# Substitutions in a minibinder against a Bacillota HEPN domain-containing protein

The target was a HEPN domain-containing protein from Bacillota, possibly a single domain of it.

Target sequence: MTERLLKQELQQAEAAGEKALESLYILRDTLNSAKNWGLLDLFGGGAFTGFIKHSKMEIASGLITRAKKDLEIFQRELKDVPVSLDLRMEIGSFLSFADFFFDDPVSDYLVYSRIQNTREDVEDGIQLVEELLEKLRKQW

Starting binder sequence: SEIEELKEAIEDFKEWVDDLEDAFDNPDEDSDSHAGNIVRVYVEDGNYEQFYSIIKFLNELIAKAEKKLKELEEEENQ

Modelled complex:
């Protein structure tokens, strides 16, 4: 692999990682502002509970779908990057998180009883991507 | 109190909906806001009908919250 091709692969992986991180930040901030979810429960009488649930799912589900897409692209770009020993643990941790994150339907992340766990999963993903990006930038 | 908590929730929710609508109407403006970031994802993905449906729902929810608030205030005056 020529030095120019290596630089291209690293730049593509870094860009995909930055995009995934941006999507995770937006999702995190949305889930953190979800304390107004309790307002929706105050009007919960049968007919509106279903309507509320669908709208909440649509607001956050679009952001989760975008984050899954960006993480998948990042995962694919990482496969083309020659990895140093220092990166193998971070890539492995990210791949494990990404595989876990893809397994569940989007709607499962937005069940009210799971929202706190979903917030924690997003925070974990952010940390993993941040650490990986920091090390990718140092490969230059 | 319950009435004061509901008032604050209504005001916060109205502000959030106003921010979403403003960000959608002005998509080229740079925004650091939570609402601006959400709207950019929907606009970039072409999900305009989904966004409009969400806004309609949120406004209906606000109207119902205001109705509940009036009911609680009427009970307090009895």
């Amino acid at each position: 692999m020529t030095e120019r091709l290596l630089k291209q692969e690293l730049q593509q992986a870094e860009a995909a990682g930055e995009k995934a991180l941006e999507s995770l930040y937006i999702l995190r901030d949305t889930l953190n502002s979800a304390k107004n979810w309790g307002l929706l429960d105050l009007f919960g009488g049968g007919a509106f509970t279903g309507f509320i649930k669908h709208s909440k799912m649509e607001i956050a589900s679009g952001l989760i779908t975008r984050a899954k897409k960006d993480l998948e692209i990042f995962q694919r770009e990482l496969k083309d990057v020659p990895v140093s020993l220092d990166l193998r643990m971070e890539i492995g941790s990210f791949l494990s998180f990404a595989d876990f994150f893809f397994d569940d339907p989007v709607s499962d992340y937005l069940v009210y009883s799971r929202i706190q766990n979903t917030r924690e999963d997003v925070e974990d993903g952010i940390q993993l991507v941040e650490e990986l990006l920091e090390k990718l930038r140092k490969q230059w | 109190s319950e009435i004061e908590e509901l008032k604050e929730a209504i005001e916060d929710f109205k502000e959030w909906v106003d921010d979403l609508e403003d960000a959608f109407d002005n998509p080229d403006e740079d925004s650091d806001s939570h609402a601006g970031n959400i709207v950019r994802v929907y606009v970039e993905d072409g999900n305009y009908e989904q966004f409009y449906s969400i806004i309609k729902f949120l406004n209906e929810l606000i109207a119902k919250a205001e109705k509940k608030l009036k009911e609680l205030e009427e009970e307090e005056n009895q």

All structures and effects on binding described here are a prediction model's estimates, presumed reasonable but never measured.

## 1. H34Y and A65H

Substituting H34Y and A65H in the binder was predicted to diminish binding, so the starting design remained the current lead. H34, on binder helix 2, had rested against target D29 and T30 and hydrogen-bonded to S33, while A65, on helix 3, met target F43. Either larger side chain may have crowded its site, but the variant could not be placed reliably.

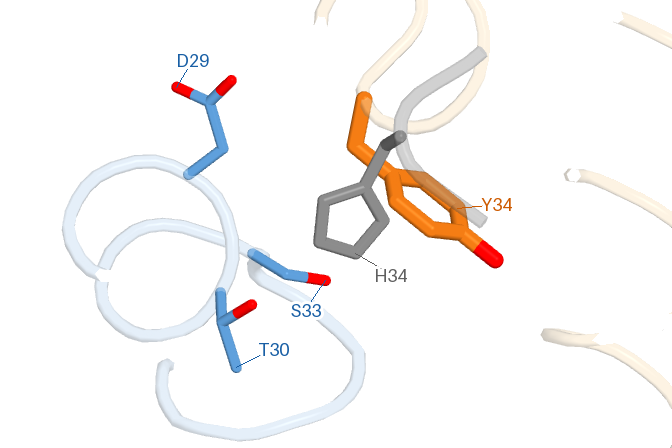
H34Y beside target D29, T30 and S33, with the old side chain gray, the new one orange and target residues blue. These views use one predicted model apiece and draw its polar contacts as dashes; only those that persist from model to model count as bonds in the text.

## 2. W16F and K64I

The W16F, K64I variant was favored by the calculation and became the current lead. On helix 1, W16 had leaned on target I59, whereas F16 only grazed N36 and I59. I64 kept the lysine's contact with target F48, plausibly offering that ring a better nonpolar partner. Binder I38 and K68 also gained contacts with target I59 and F48, respectively.

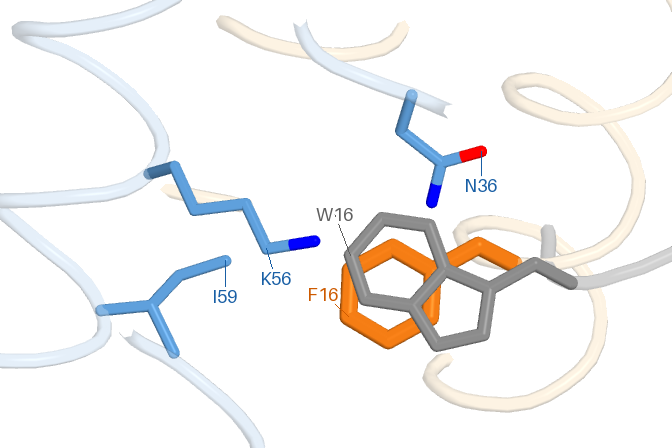
W16F with target N36, K56 and I59.

## 3. I38V and A65R

Together, I38V and A65R were strongly disfavored by the calculation and were dropped. I38, on helix 2, had lain against target I59, and A65 had brushed target L40. No dependable complex emerged. Valine may have shortened a useful hydrophobic contact, or arginine may have brought too much bulk and charge to a nonpolar surface.

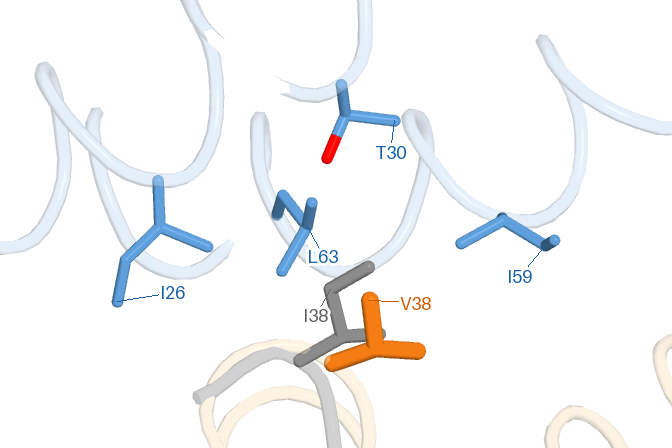
I38V, laid onto the earlier design's pose, with target I26, T30, I59 and L63.

## 4. F57Y and I64M

F57Y with I64M was predicted to boost binding, and both were carried forward. On helix 3, residue 57 shifted from target F51 and S55 to F51 and H54. M64 reached target F51 as well as F48, although binder K68 lost F48. Flexible methionine may have suited the two aromatic rings, but its contribution was not isolated.

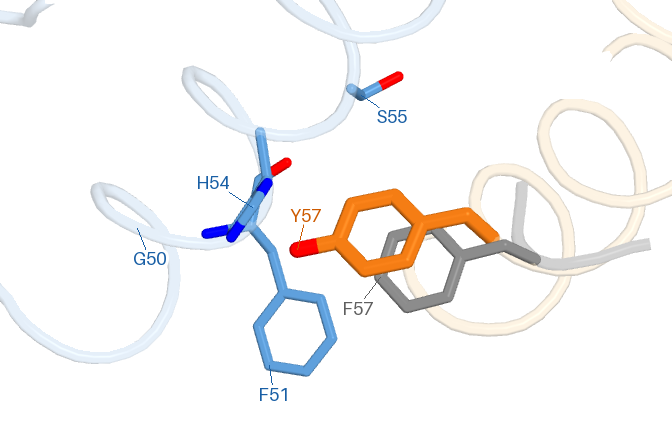
F57Y with target G50, F51, H54 and S55.

## 5. Y42F and Y57L

Y42F and Y57L left predicted binding essentially unchanged, and the current lead stood. Without the hydroxyl, F42 on helix 2 lost hydrogen bonding to the target backbone at E58, I59 and G62, yet stayed against I59 and G62. L57 retained target F51 and H54 and added S55, while binder Q50 gained a hydrogen bond to target E58. Either the hydroxyl mattered little or these gains offset its loss.

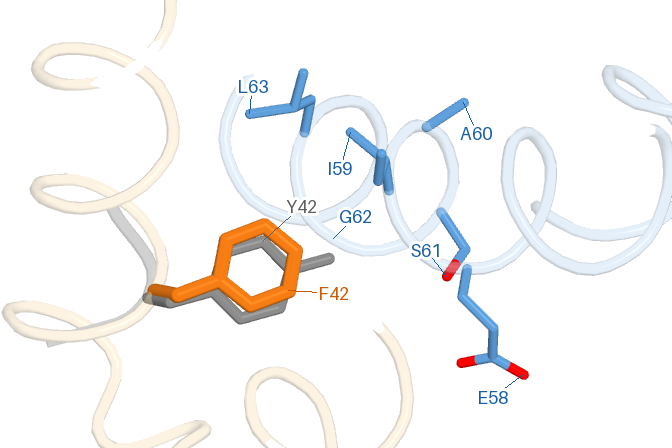
Y42F with the target stretch from E58 to L63.

## 6. H34R and Q50N

The pair H34R and Q50N was predicted to diminish binding sharply and was not retained. H34 had sat against target D29 and T30, hydrogen-bonding to T30, whereas Q50, on helix 3, only skimmed target E58, S61 and G62. The variant's placement was uncertain. Although arginine could in principle pair with D29, the compact histidine may have fitted better.

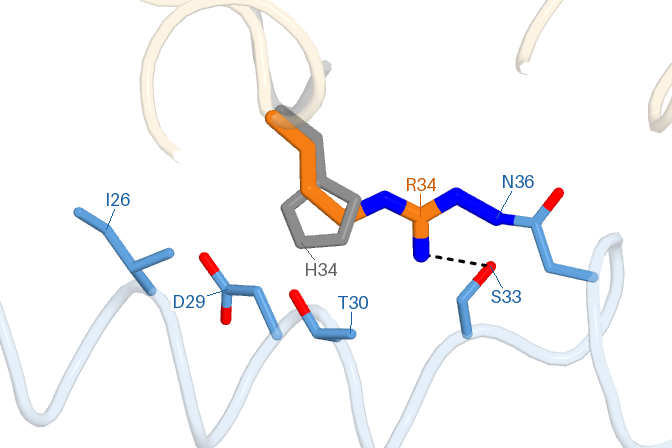
H34R with target I26, D29, T30, S33 and N36.

## 7. F16M and E44D

For F16M combined with E44D, the calculation was strongly unfavorable, and the current lead was kept. F16 had made only slight contact with target I59, while E44, on helix 2, formed a salt bridge with target R66. The variant gave no trustworthy pose. The shorter aspartate may have fallen short of R66, or losing the ring may have loosened the binder's core.

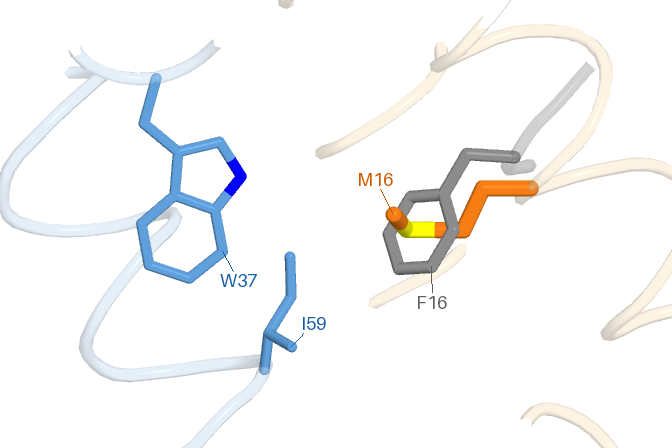
F16M with target W37 and I59.

## 8. E2V and Y42R

Introducing E2V and Y42R greatly diminished predicted binding, so neither was adopted. E2, at the start of helix 1, had touched target F43. Y42 had covered target I59 and G62 and hydrogen-bonded to the nearby backbone. No reliable arrangement was found, but a flexible, charged arginine was probably a poor replacement for a flat ring against that helix.

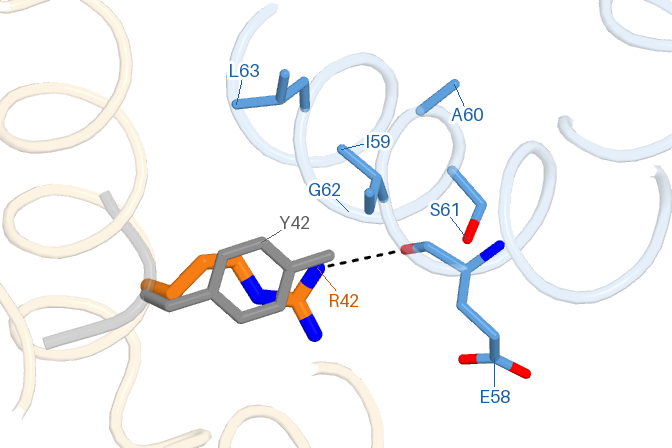
Y42R with the target stretch from E58 to L63.

## 9. E2Y and Y57P

The variant carrying E2Y and Y57P was heavily disfavored by the calculation and set aside. Y2 only brushed target L42 and F43, and P57 grazed F51 and S55 where tyrosine had engaged F51 and H54. Binder Y42 lost its hydrogen bond to target G62, and binder L58 lost target W37. Proline, lacking a backbone amide hydrogen, probably distorted helix 3.

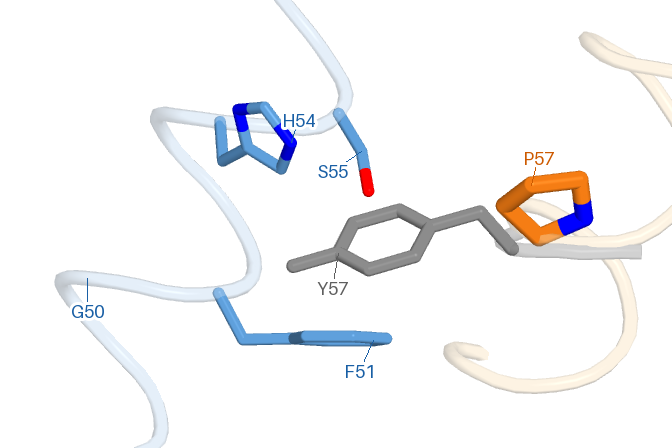
Y57P with target G50, F51, H54 and S55.

## 10. Y42H and L61W

With Y42H and L61W, predicted binding fell steeply, leaving the current lead in place. Y42 had lain over target I59 and G62, and L61, on helix 3, had nestled among target W37, L40 and I52. The variant could not be positioned with confidence. Tryptophan may have overfilled that hydrophobic site, and histidine offered a smaller, more polar ring.

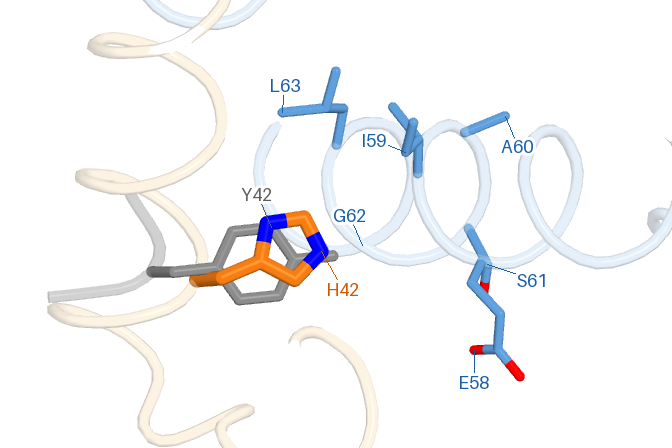
Y42H with the target stretch from E58 to L63.

## 11. E2K, Q50R and Y57L

The calculation favored E2K, Q50R and Y57L together, and this variant became the current lead. K2 kept the contact with target F43, while R50 lightly touched S61, G62 and T65. L57 met target E58 alongside F51 and H54, and binder L61 gained target F51. Added positive charge may have suited the acidic target, though no substitution could be credited individually.

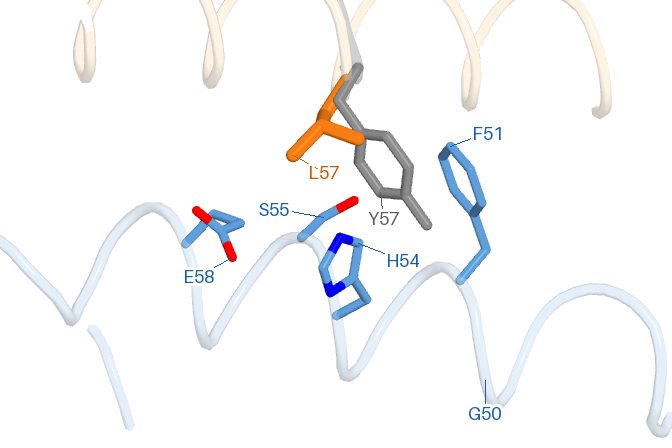
Y57L with target G50, F51, H54, S55 and E58.

## 12. E5L and L6A

E5L and L6A were predicted to boost binding and were both kept. The original helix 1 residues had each contacted target F43. A6 still did, whereas L5 had no consistent partner in this model. Binder I10 and K68 gained contacts with target F43, suggesting that the smaller alanine let the ring settle between helices 1 and 3.

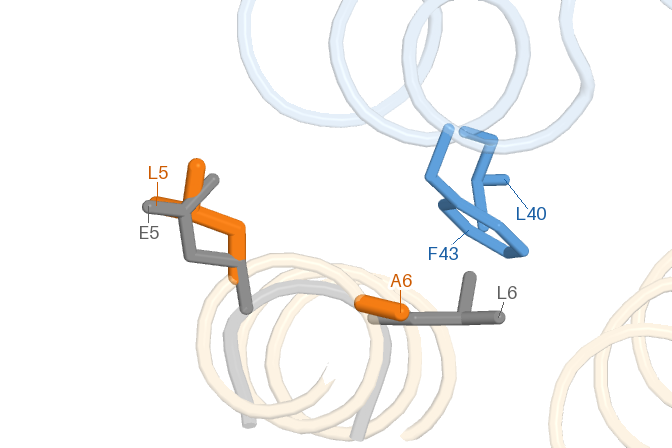
L6A and E5L with target L40 and F43.

## 13. A9M, F13L and L57F

Combining A9M, F13L and L57F was strongly disfavored by the calculation, and all were discarded. On helix 1, M9 kept target L39 and L40 but lost F43, while L13 lost W37 and only skimmed L40. F57 kept target F51 and H54 but lost S55 and E58. Binder I10 and L58 also parted from target F43 and I59, respectively. The altered side-chain sizes may have prevented close seating.

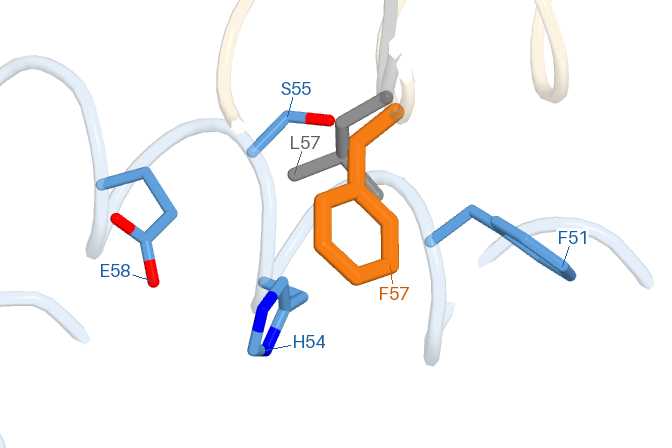
L57F with target F51, H54, S55 and E58.

## 14. D30E and S53K

Predicted binding was boosted by D30E with S53K, giving a new current lead. Loop residue 30 had no persistent target contact before or after. On helix 3, K53 formed a salt bridge with target E58, which serine had not engaged. This pairing plausibly explained the gain, although binder L57 and L58 lost contact with target S55 and I59, respectively.

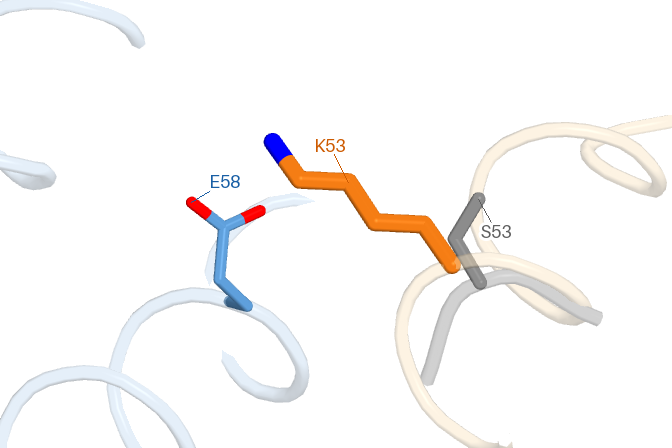
S53K with target E58.

## 15. F13M and L61M

The F13M, L61M variant was disfavored by the calculation and not carried forward. M13 retained target W37 and L40 but lost N36. M61 kept target F51 and I52, exchanging L40 and F48 for W37. Binder K53 and A65 gained contacts with target E58 and L40, but binder L5 and A9 lost target L42 and L39. Flexible methionines may have filled these sites less snugly.

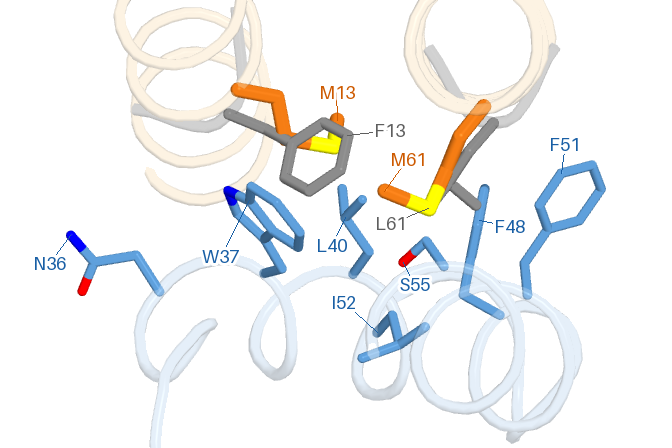
L61M and F13M with target N36, W37, L40, F48, F51, I52 and S55.

## 16. A6L and H34Q

A6L and H34Q were predicted to diminish binding greatly, and the current lead was unchanged. L6 still met target F43, but Q34 only grazed D29, T30 and S33. Binder K2 gained target F43, while binder L5 and A65 lost target L42 and F48. Both the restored bulk at position 6 and the missing histidine ring may have contributed.

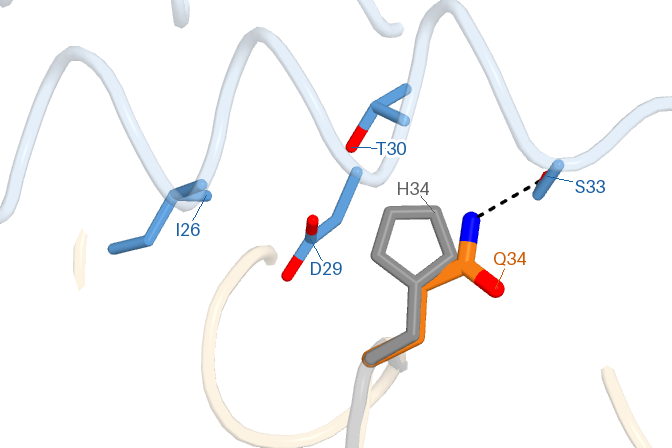
H34Q with target I26, D29, T30 and S33.

## 17. F13Y, L58T and K68M

The calculation strongly disfavored F13Y, L58T and K68M, which were not adopted. Y13 hydrogen-bonded to the backbone of target N36 and touched L39, but left W37 and L40. On helix 3, T58 traded target W37 for a hydrogen bond to S55, and M68 added F48 to F43. Binder F16 gained target I59, while binder A9 and L61 lost target L40. The new contacts apparently could not replace the hydrophobic ones around target W37 and L40.

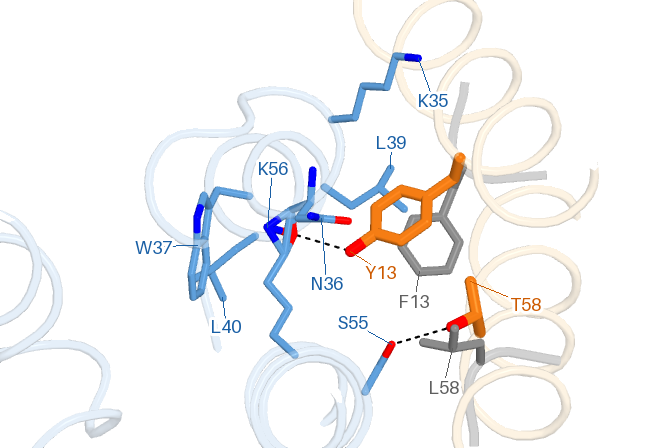
F13Y and L58T with target K35, N36, W37, L39, L40, S55 and K56.

## Best design and the target's preferences

Variant 14 was the best overall, with a confidently modelled interface and much better predicted binding than the starting design. It carried E2K, E5L, L6A, W16F, D30E, Q50R, S53K, F57L and K64M.

Final binder sequence: SKIELAKEAIEDFKEFVDDLEDAFDNPDEESDSHAGNIVRVYVEDGNYERFYKIIKLLNELIAMAEKKLKELEEEENQ

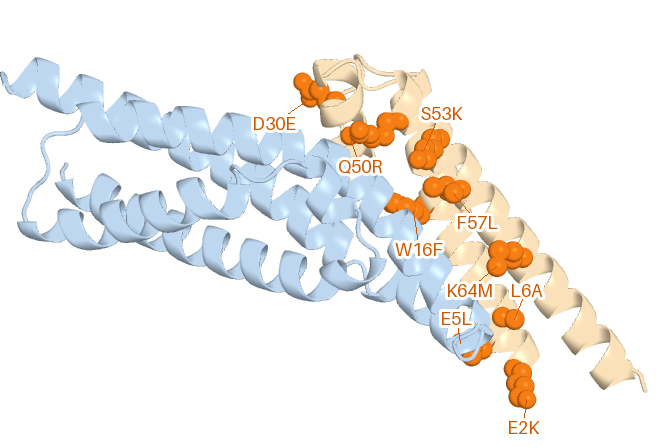
The final complex, with the target pale blue, the binder pale orange and side chains differing from the start as orange spheres.

The predictions favored close nonpolar coverage of target W37, L39, L40, F43, F48, F51 and I52. The binder supplied small alanines at 6, 9 and 65, phenylalanine at 13, leucines at 58 and 61, and methionine at 64. Position 57 accommodated leucine or tyrosine. On helix 2, the predictions favored H34 against target D29 and T30, I38 against target I59, and tyrosine or phenylalanine at 42 over target G62. Complementary charges completed the modelled interface: binder R40 with target E22, binder E44 and D45 with target R66, and binder K53 with target E58.

The calculations argued against replacing binder F13 or H34, enlarging A9 or A65, shortening I38 or E44, and placing arginine or histidine at 42, proline at 57, threonine at 58 or tryptophan at 61. Because substitutions were always made in combination, these preferences remain inferences about each position.